Substitutions in a minibinder against a Pantoea vagans FAD/NAD(P)-binding protein

Target, the FAD/NAD(P)-binding protein from Pantoea vagans: MKRIAIVDGGMSGISFFLQMLQTSRKYEFTIYEPGNICVNSSINNSSPSALCNTSITVNSLYKDIPEDFLDYLVSQGFSYTPSCFAPRYLLTQYARERYNAACLQAKKLGCKVTIINECVERFSVHHSGMNEVVTGNGTIALYDYVCYSIGPCYQR

Starting minibinder: GIESFVKLIFDVMDEFGAPLSKEDKEKILKIAENPKVKKLLKELKDIFKKKKIDASDVASVQQKIIDNVPAKERQLFRQLLTYPPQQAVRANQ

All structures and outcomes described here are computed predictions, not experimental measurements.

1. K52N+A55W is predicted to be strongly deleterious relative to the starting binder, which remains the baseline. Binder A55, in helix 4, nestles against target C103, V113 and I115. Tryptophan keeps the backbone hydrogen bond to V113 and reaches target I37, Y99 and N100, but binder I53 loses its packing on I115. In the preceding loop, N52 retains target T114 and gives up I116. The large ring may disturb a close fit, although either substitution could be responsible.

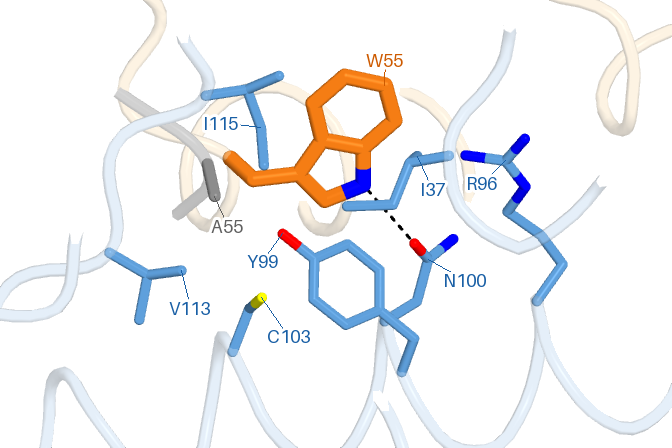
Binder A55W near target Y99, N100, C103, V113 and I115, with the old side chain gray, the new one orange and target residues blue. These views use one predicted model apiece and draw its polar contacts as dashes; the text follows the consensus of the predictions, so the two can differ.

2. S60I+Q86Y ranks far lower than the baseline. Binder S60, in helix 4, only grazes target L104, while Q86, in helix 6, rests on target N117. The model cannot place the mutant with confidence, so the effect of either larger side chain is unresolved.

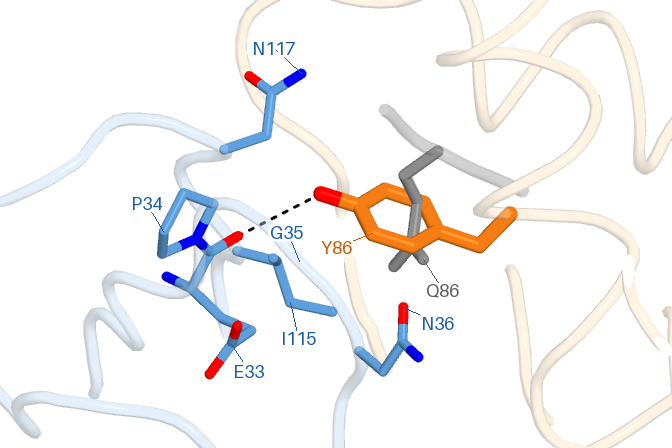
Binder Q86Y with target P34, G35, N36 and N117.

3. I53V+Q79D gives a large predicted loss. Binder loop residue I53 packs against target I115 and shares a backbone hydrogen bond with it, and Q79, in helix 5, lies at the edge of target Q93. Both side chains become shorter and one gains a charge, but no reliable complex emerges to show which change matters.

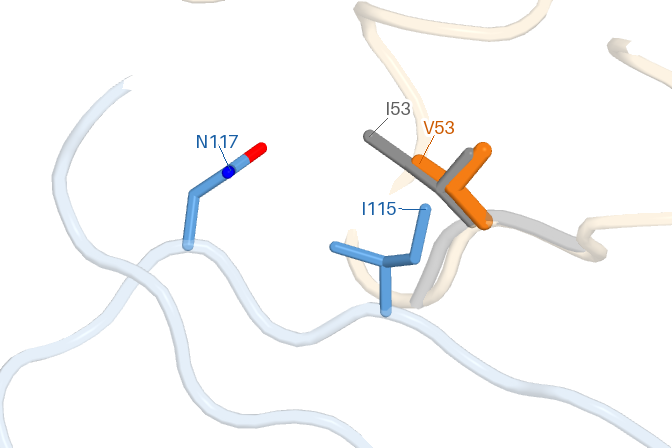
Binder I53V, overlaid on the baseline pose, with target I115 and N117.

4. E15Y+K51W is computed to be highly unfavorable. In the baseline, binder E15, in helix 1, has no persistent target contact, and loop residue K51 only brushes target I115, I116, E118 and T139. With aromatic rings replacing these charges, the binder's placement is uncertain. The sparse original contacts do not explain the loss.

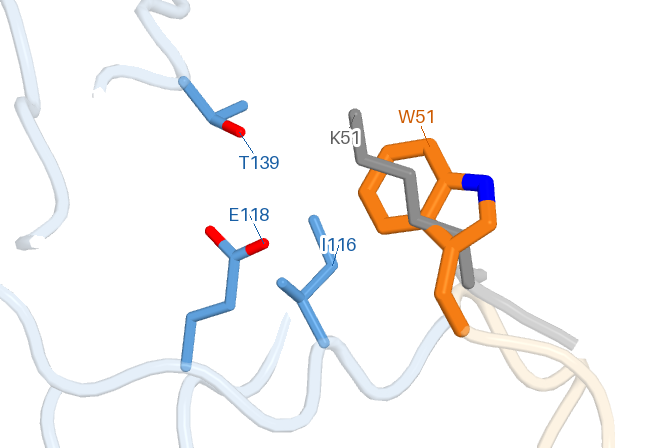
Binder K51W with target I116, E118 and T139.

5. E15L+A55Y is predicted to bind much worse, and yields no trustworthy pose. Leucine removes a charge from a binder position with no steady target contact. Tyrosine occupies the site where alanine meets target C103, V113 and I115. Crowding there would agree with mutant 1, but E15L may also contribute.

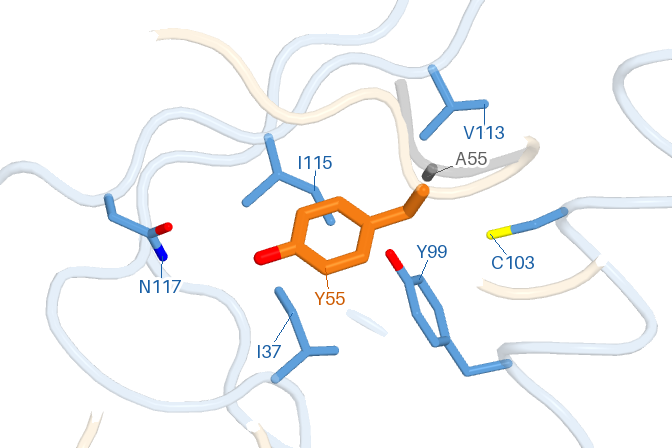
Binder A55Y, overlaid on the baseline pose, with target Y99, C103, V113 and I115.

6. E15N+K52V ranks lower. Binder N15 makes only glancing contact with target N44. The long K52 side chain lies across target T114 and I116, whereas the short, branched valine just skims T114 and I115. Reduced packing along this target strand is a plausible cost, and the starting design remains the baseline.

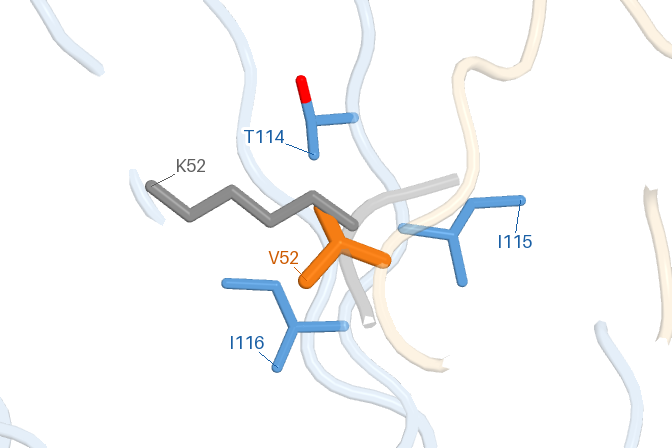
Binder K52V with target T114, I115 and I116.

7. Q62K+Q86E is predicted to be beneficial and becomes the baseline. Binder residue 86 exchanges packing on target N117 for a salt bridge with target R96, and binder Q79 gains a hydrogen bond to target Q93. In helix 4, K62 gives up the glutamine's hydrogen bond to target N100 and puts a positive charge near R96. The salt bridge seems the likelier source of the gain, but both substitutions are carried forward without being tested separately.

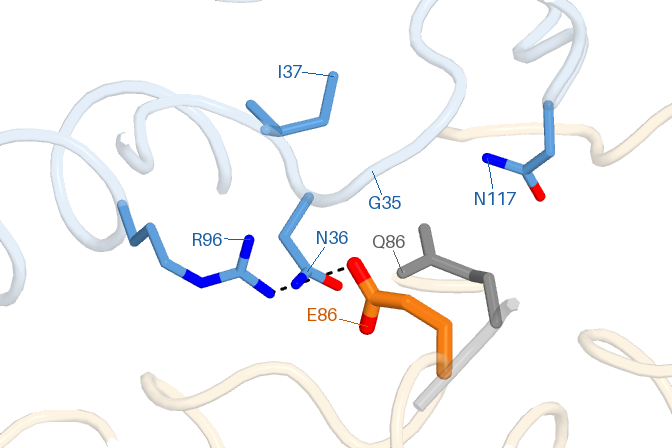
Binder Q86E with target N36, R96 and N117.

8. K25R+T82S is computed to be favorable, and both substitutions enter the baseline. Binder residue 25, in helix 2, has no lasting target contact as lysine or arginine. In helix 5, S82 keeps threonine's packing on target Q93 and its backbone hydrogen bond to target R96, no longer packs against R96, and adds a hydrogen bond to target E97. Binder Y83 gains packing on target T92, while K52 loses target T114. Removing the methyl group may let the hydroxyl settle into this polar patch.

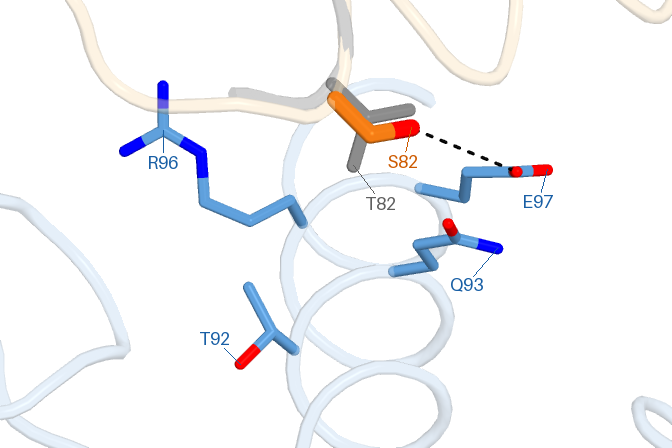
Binder T82S with target T92, Q93, R96 and E97.

9. D14Q+S82Q ranks far lower, and the baseline is unchanged. In helix 1, binder residue 14 loses its faint contact with target S46. Q82 packs against target R96 and E97 and hydrogen-bonds to the E97 backbone, but leaves Q93. Binder Q79 also loses its hydrogen bond to Q93, and binder P19 and P84 come away from target P48 and N36, respectively. Together with mutant 8, this suggests that position 82 suits a small side chain.

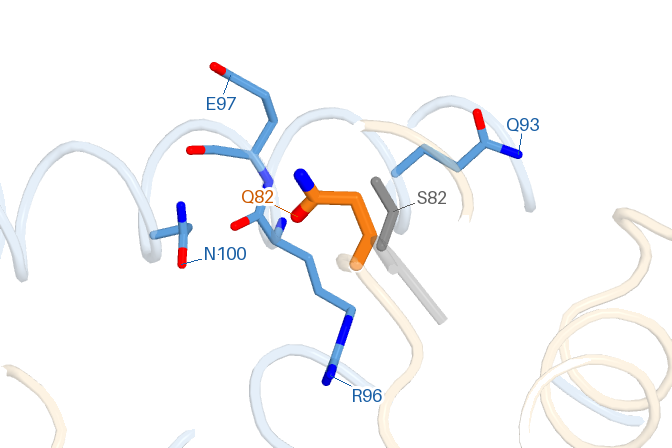
Binder S82Q with target Q93, R96, E97 and N100.

10. G17Y+P84E is predicted to bind worse. Both positions lie in binder loops. Y17 packs along target N45 to P48, a stretch that glycine scarcely contacts. E84 forms a salt bridge with target R96 but lacks the proline's packing on target N36. Meanwhile, binder E86 loses its own salt bridge to R96 and Y83 loses a hydrogen bond to target Q93. The new ion pair thus appears merely to replace an existing one, and removing glycine and proline may also disturb the loop shapes.

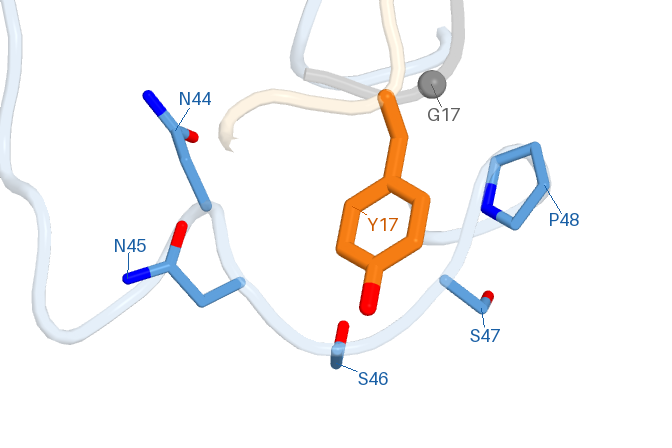
Binder G17Y with target N45, S46, S47 and P48.

11. K51A+K62Y is predicted to be neutral and is not carried forward. Binder Y62 removes the like charge beside target R96 and packs on target N100. However, A51 lacks the backbone hydrogen bond that K51 makes to target N117 in this baseline, and binder Q79 loses its bond to target Q93. These effects may cancel, or each may be small.

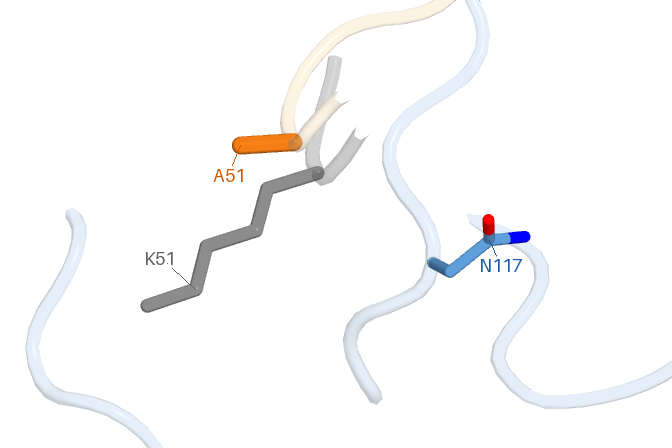
Binder K51A with target N117.

12. E15K+E86M produces a large predicted loss. Uncharged M86 cannot keep the salt bridge with target R96 and only brushes target G35, N36, I37 and N117. K15 reverses a binder charge and loses the backbone hydrogen bond that E15 now makes with target S46. Binder Q79 and S82 both lose contact with target Q93. The result fits a useful role for an acid at position 86, without isolating it.

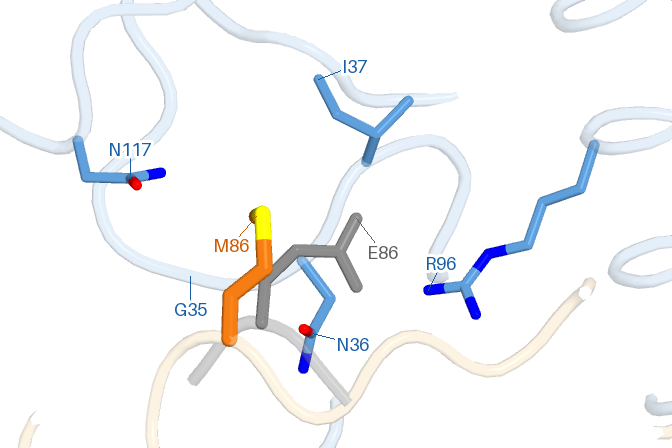
Binder E86M with target G35, N36, R96 and N117.

13. E15K+A59G is computed to be strongly unfavorable. Binder K15 again lacks the backbone bond to target S46. In helix 4, A59 packs against target N100 and L104, whereas glycine is left with a marginal contact to L104, and binder S56 loses its hydrogen bond to the target C103 backbone. Glycine both removes a packing methyl and tends to destabilize helices, although E15K, shared with mutant 12, could account for much of the loss.

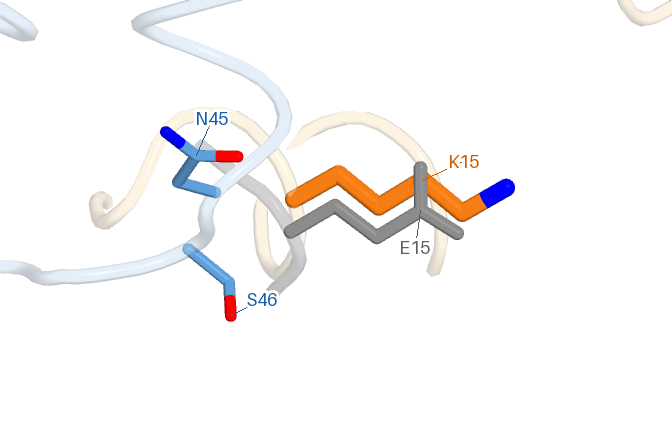
Binder E15K with target N45 and S46.

14. G17F+S60I ranks far below the baseline. Binder G17 lies loosely beside target S46 to P48 and Y89, and S60 beside target L104 and K107. As with mutant 2, which also contains S60I, no dependable pose is obtained. Isoleucine at position 60 is therefore suspect, but so is a ring at position 17, given mutant 10.

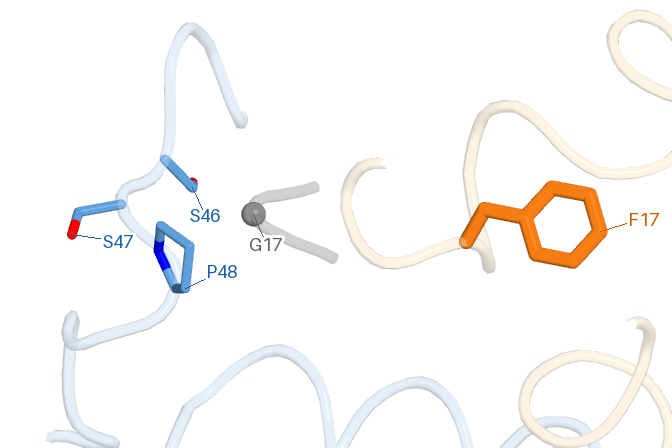
Binder G17F, overlaid on the baseline pose, with target S46, S47 and P48.

15. A18V+S60E gives a predicted gain and becomes the baseline. Where serine is barely in contact, binder E60 packs against target L104 and K107 and forms a salt bridge with K107. Glutamate offers both reach and a complementary charge, which may explain the contrast with isoleucine. Binder loop residue 18 still packs on target Y89 as valine, now joined by P19. Binder K52 regains target T114, while R90 leaves target N117. Either substitution may contribute.

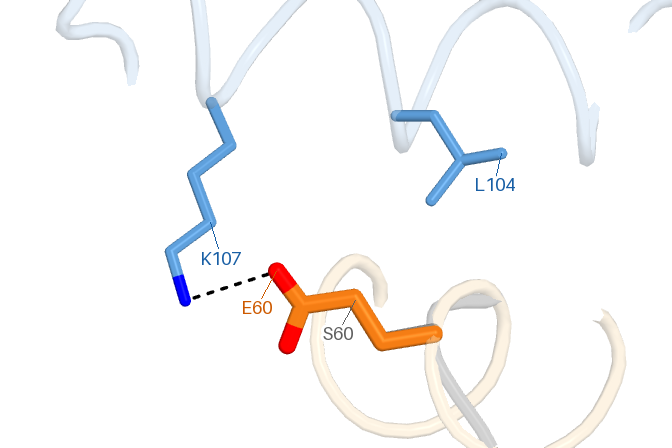
Binder S60E with target L104 and K107.

16. F16Y+A59V is predicted to be strongly deleterious. In helix 1, binder Y16 keeps the phenylalanine's packing on target V39 and T92 and adds R96. V59 retains target L104 but trades N100 for C103. Binder S56 loses its hydrogen bond to the C103 backbone, E60 no longer packs on L104, and Q79 loses its bond to target Q93. The branched valine may displace helix 4, though a cost from the tyrosine hydroxyl cannot be excluded.

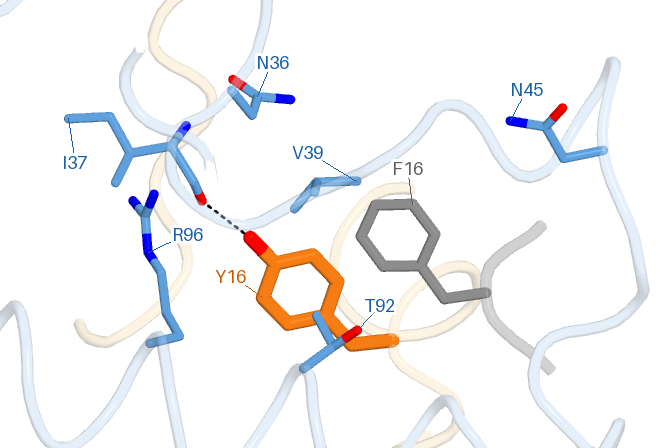
Binder F16Y with target V39, T92 and R96.

17. K52Y+A55V ranks much lower and is not kept. Both residues retain their target partners: T114 and I116 for Y52, and C103, V113 and I115 for V55. Peripheral contacts appear, including a hydrogen bond from binder K51 to target T139, but binder S56 loses its bond to the target C103 backbone, A59 leaves target N100, and P19 leaves target Y89. Even a modest enlargement at position 55 may shift helix 4, consistent with mutants 1 and 5.

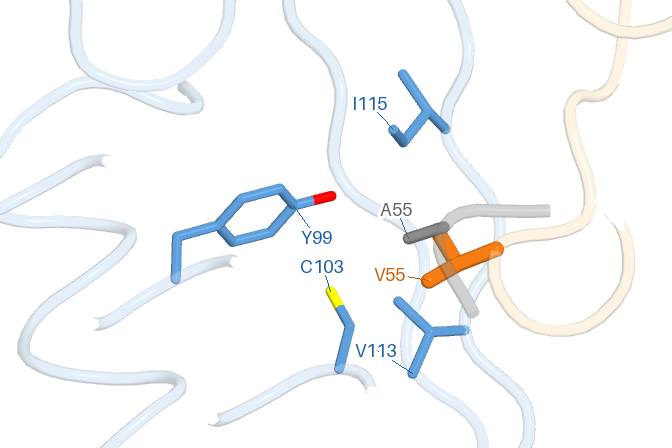
Binder A55V with target Y99, C103, V113 and I115.

The best design overall is mutant 15, which carries A18V+K25R+S60E+Q62K+T82S+Q86E. It ranks far higher than the starting design, and its interface is predicted with confidence.

Final minibinder: GIESFVKLIFDVMDEFGVPLSKEDREKILKIAENPKVKKLLKELKDIFKKKKIDASDVAEVKQKIIDNVPAKERQLFRQLLSYPPEQAVRANQ

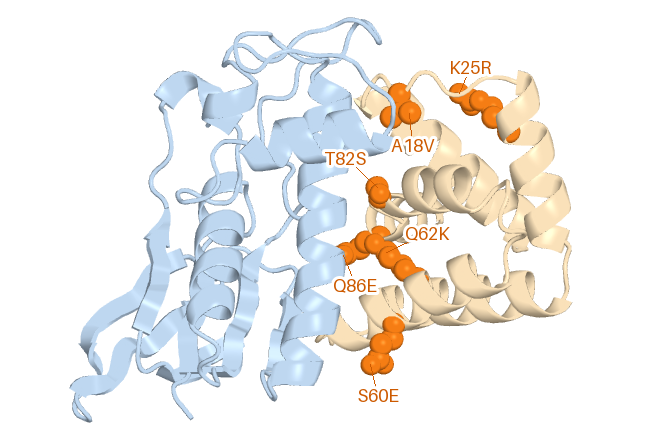
The final complex, with the target pale blue, the binder pale orange and side chains that differ from the start shown as orange spheres.

Because substitutions were made in pairs, the preferences at single positions are inferences. The predictions favor a close fit of binder helix 4 against target N100, C103, L104, V113 and I115. This means alanine at positions 55 and 59, S56 bonded to the target C103 backbone, and glutamate at position 60 opposite target K107. In the preceding binder loop, they favor keeping K52 across target T114 and I116, and I53 in its backbone pairing with I115.

Against target Q93, R96 and E97, the predictions favor hydrogen-bonding side chains: binder Q79, a small S82, and Y83, followed by P84 packed on target N36 and R96. An acid at binder position 86 is also favored, although its salt bridge with R96 is not among the final model's main contacts. Binder Q87 and R90 hydrogen-bond to target N36. Nonpolar binder residues complete the interface, with F16 on target V39 and T92, and V18 and P19 on target Y89.

The predictions argue against larger residues at binder position 55, glycine or valine at 59, isoleucine at 60, glutamine at 82 and aromatic rings at 17. Every mutant that replaces binder E15 or K52 also ranks lower. New contacts tend to bring no predicted benefit when they come at the expense of established ones.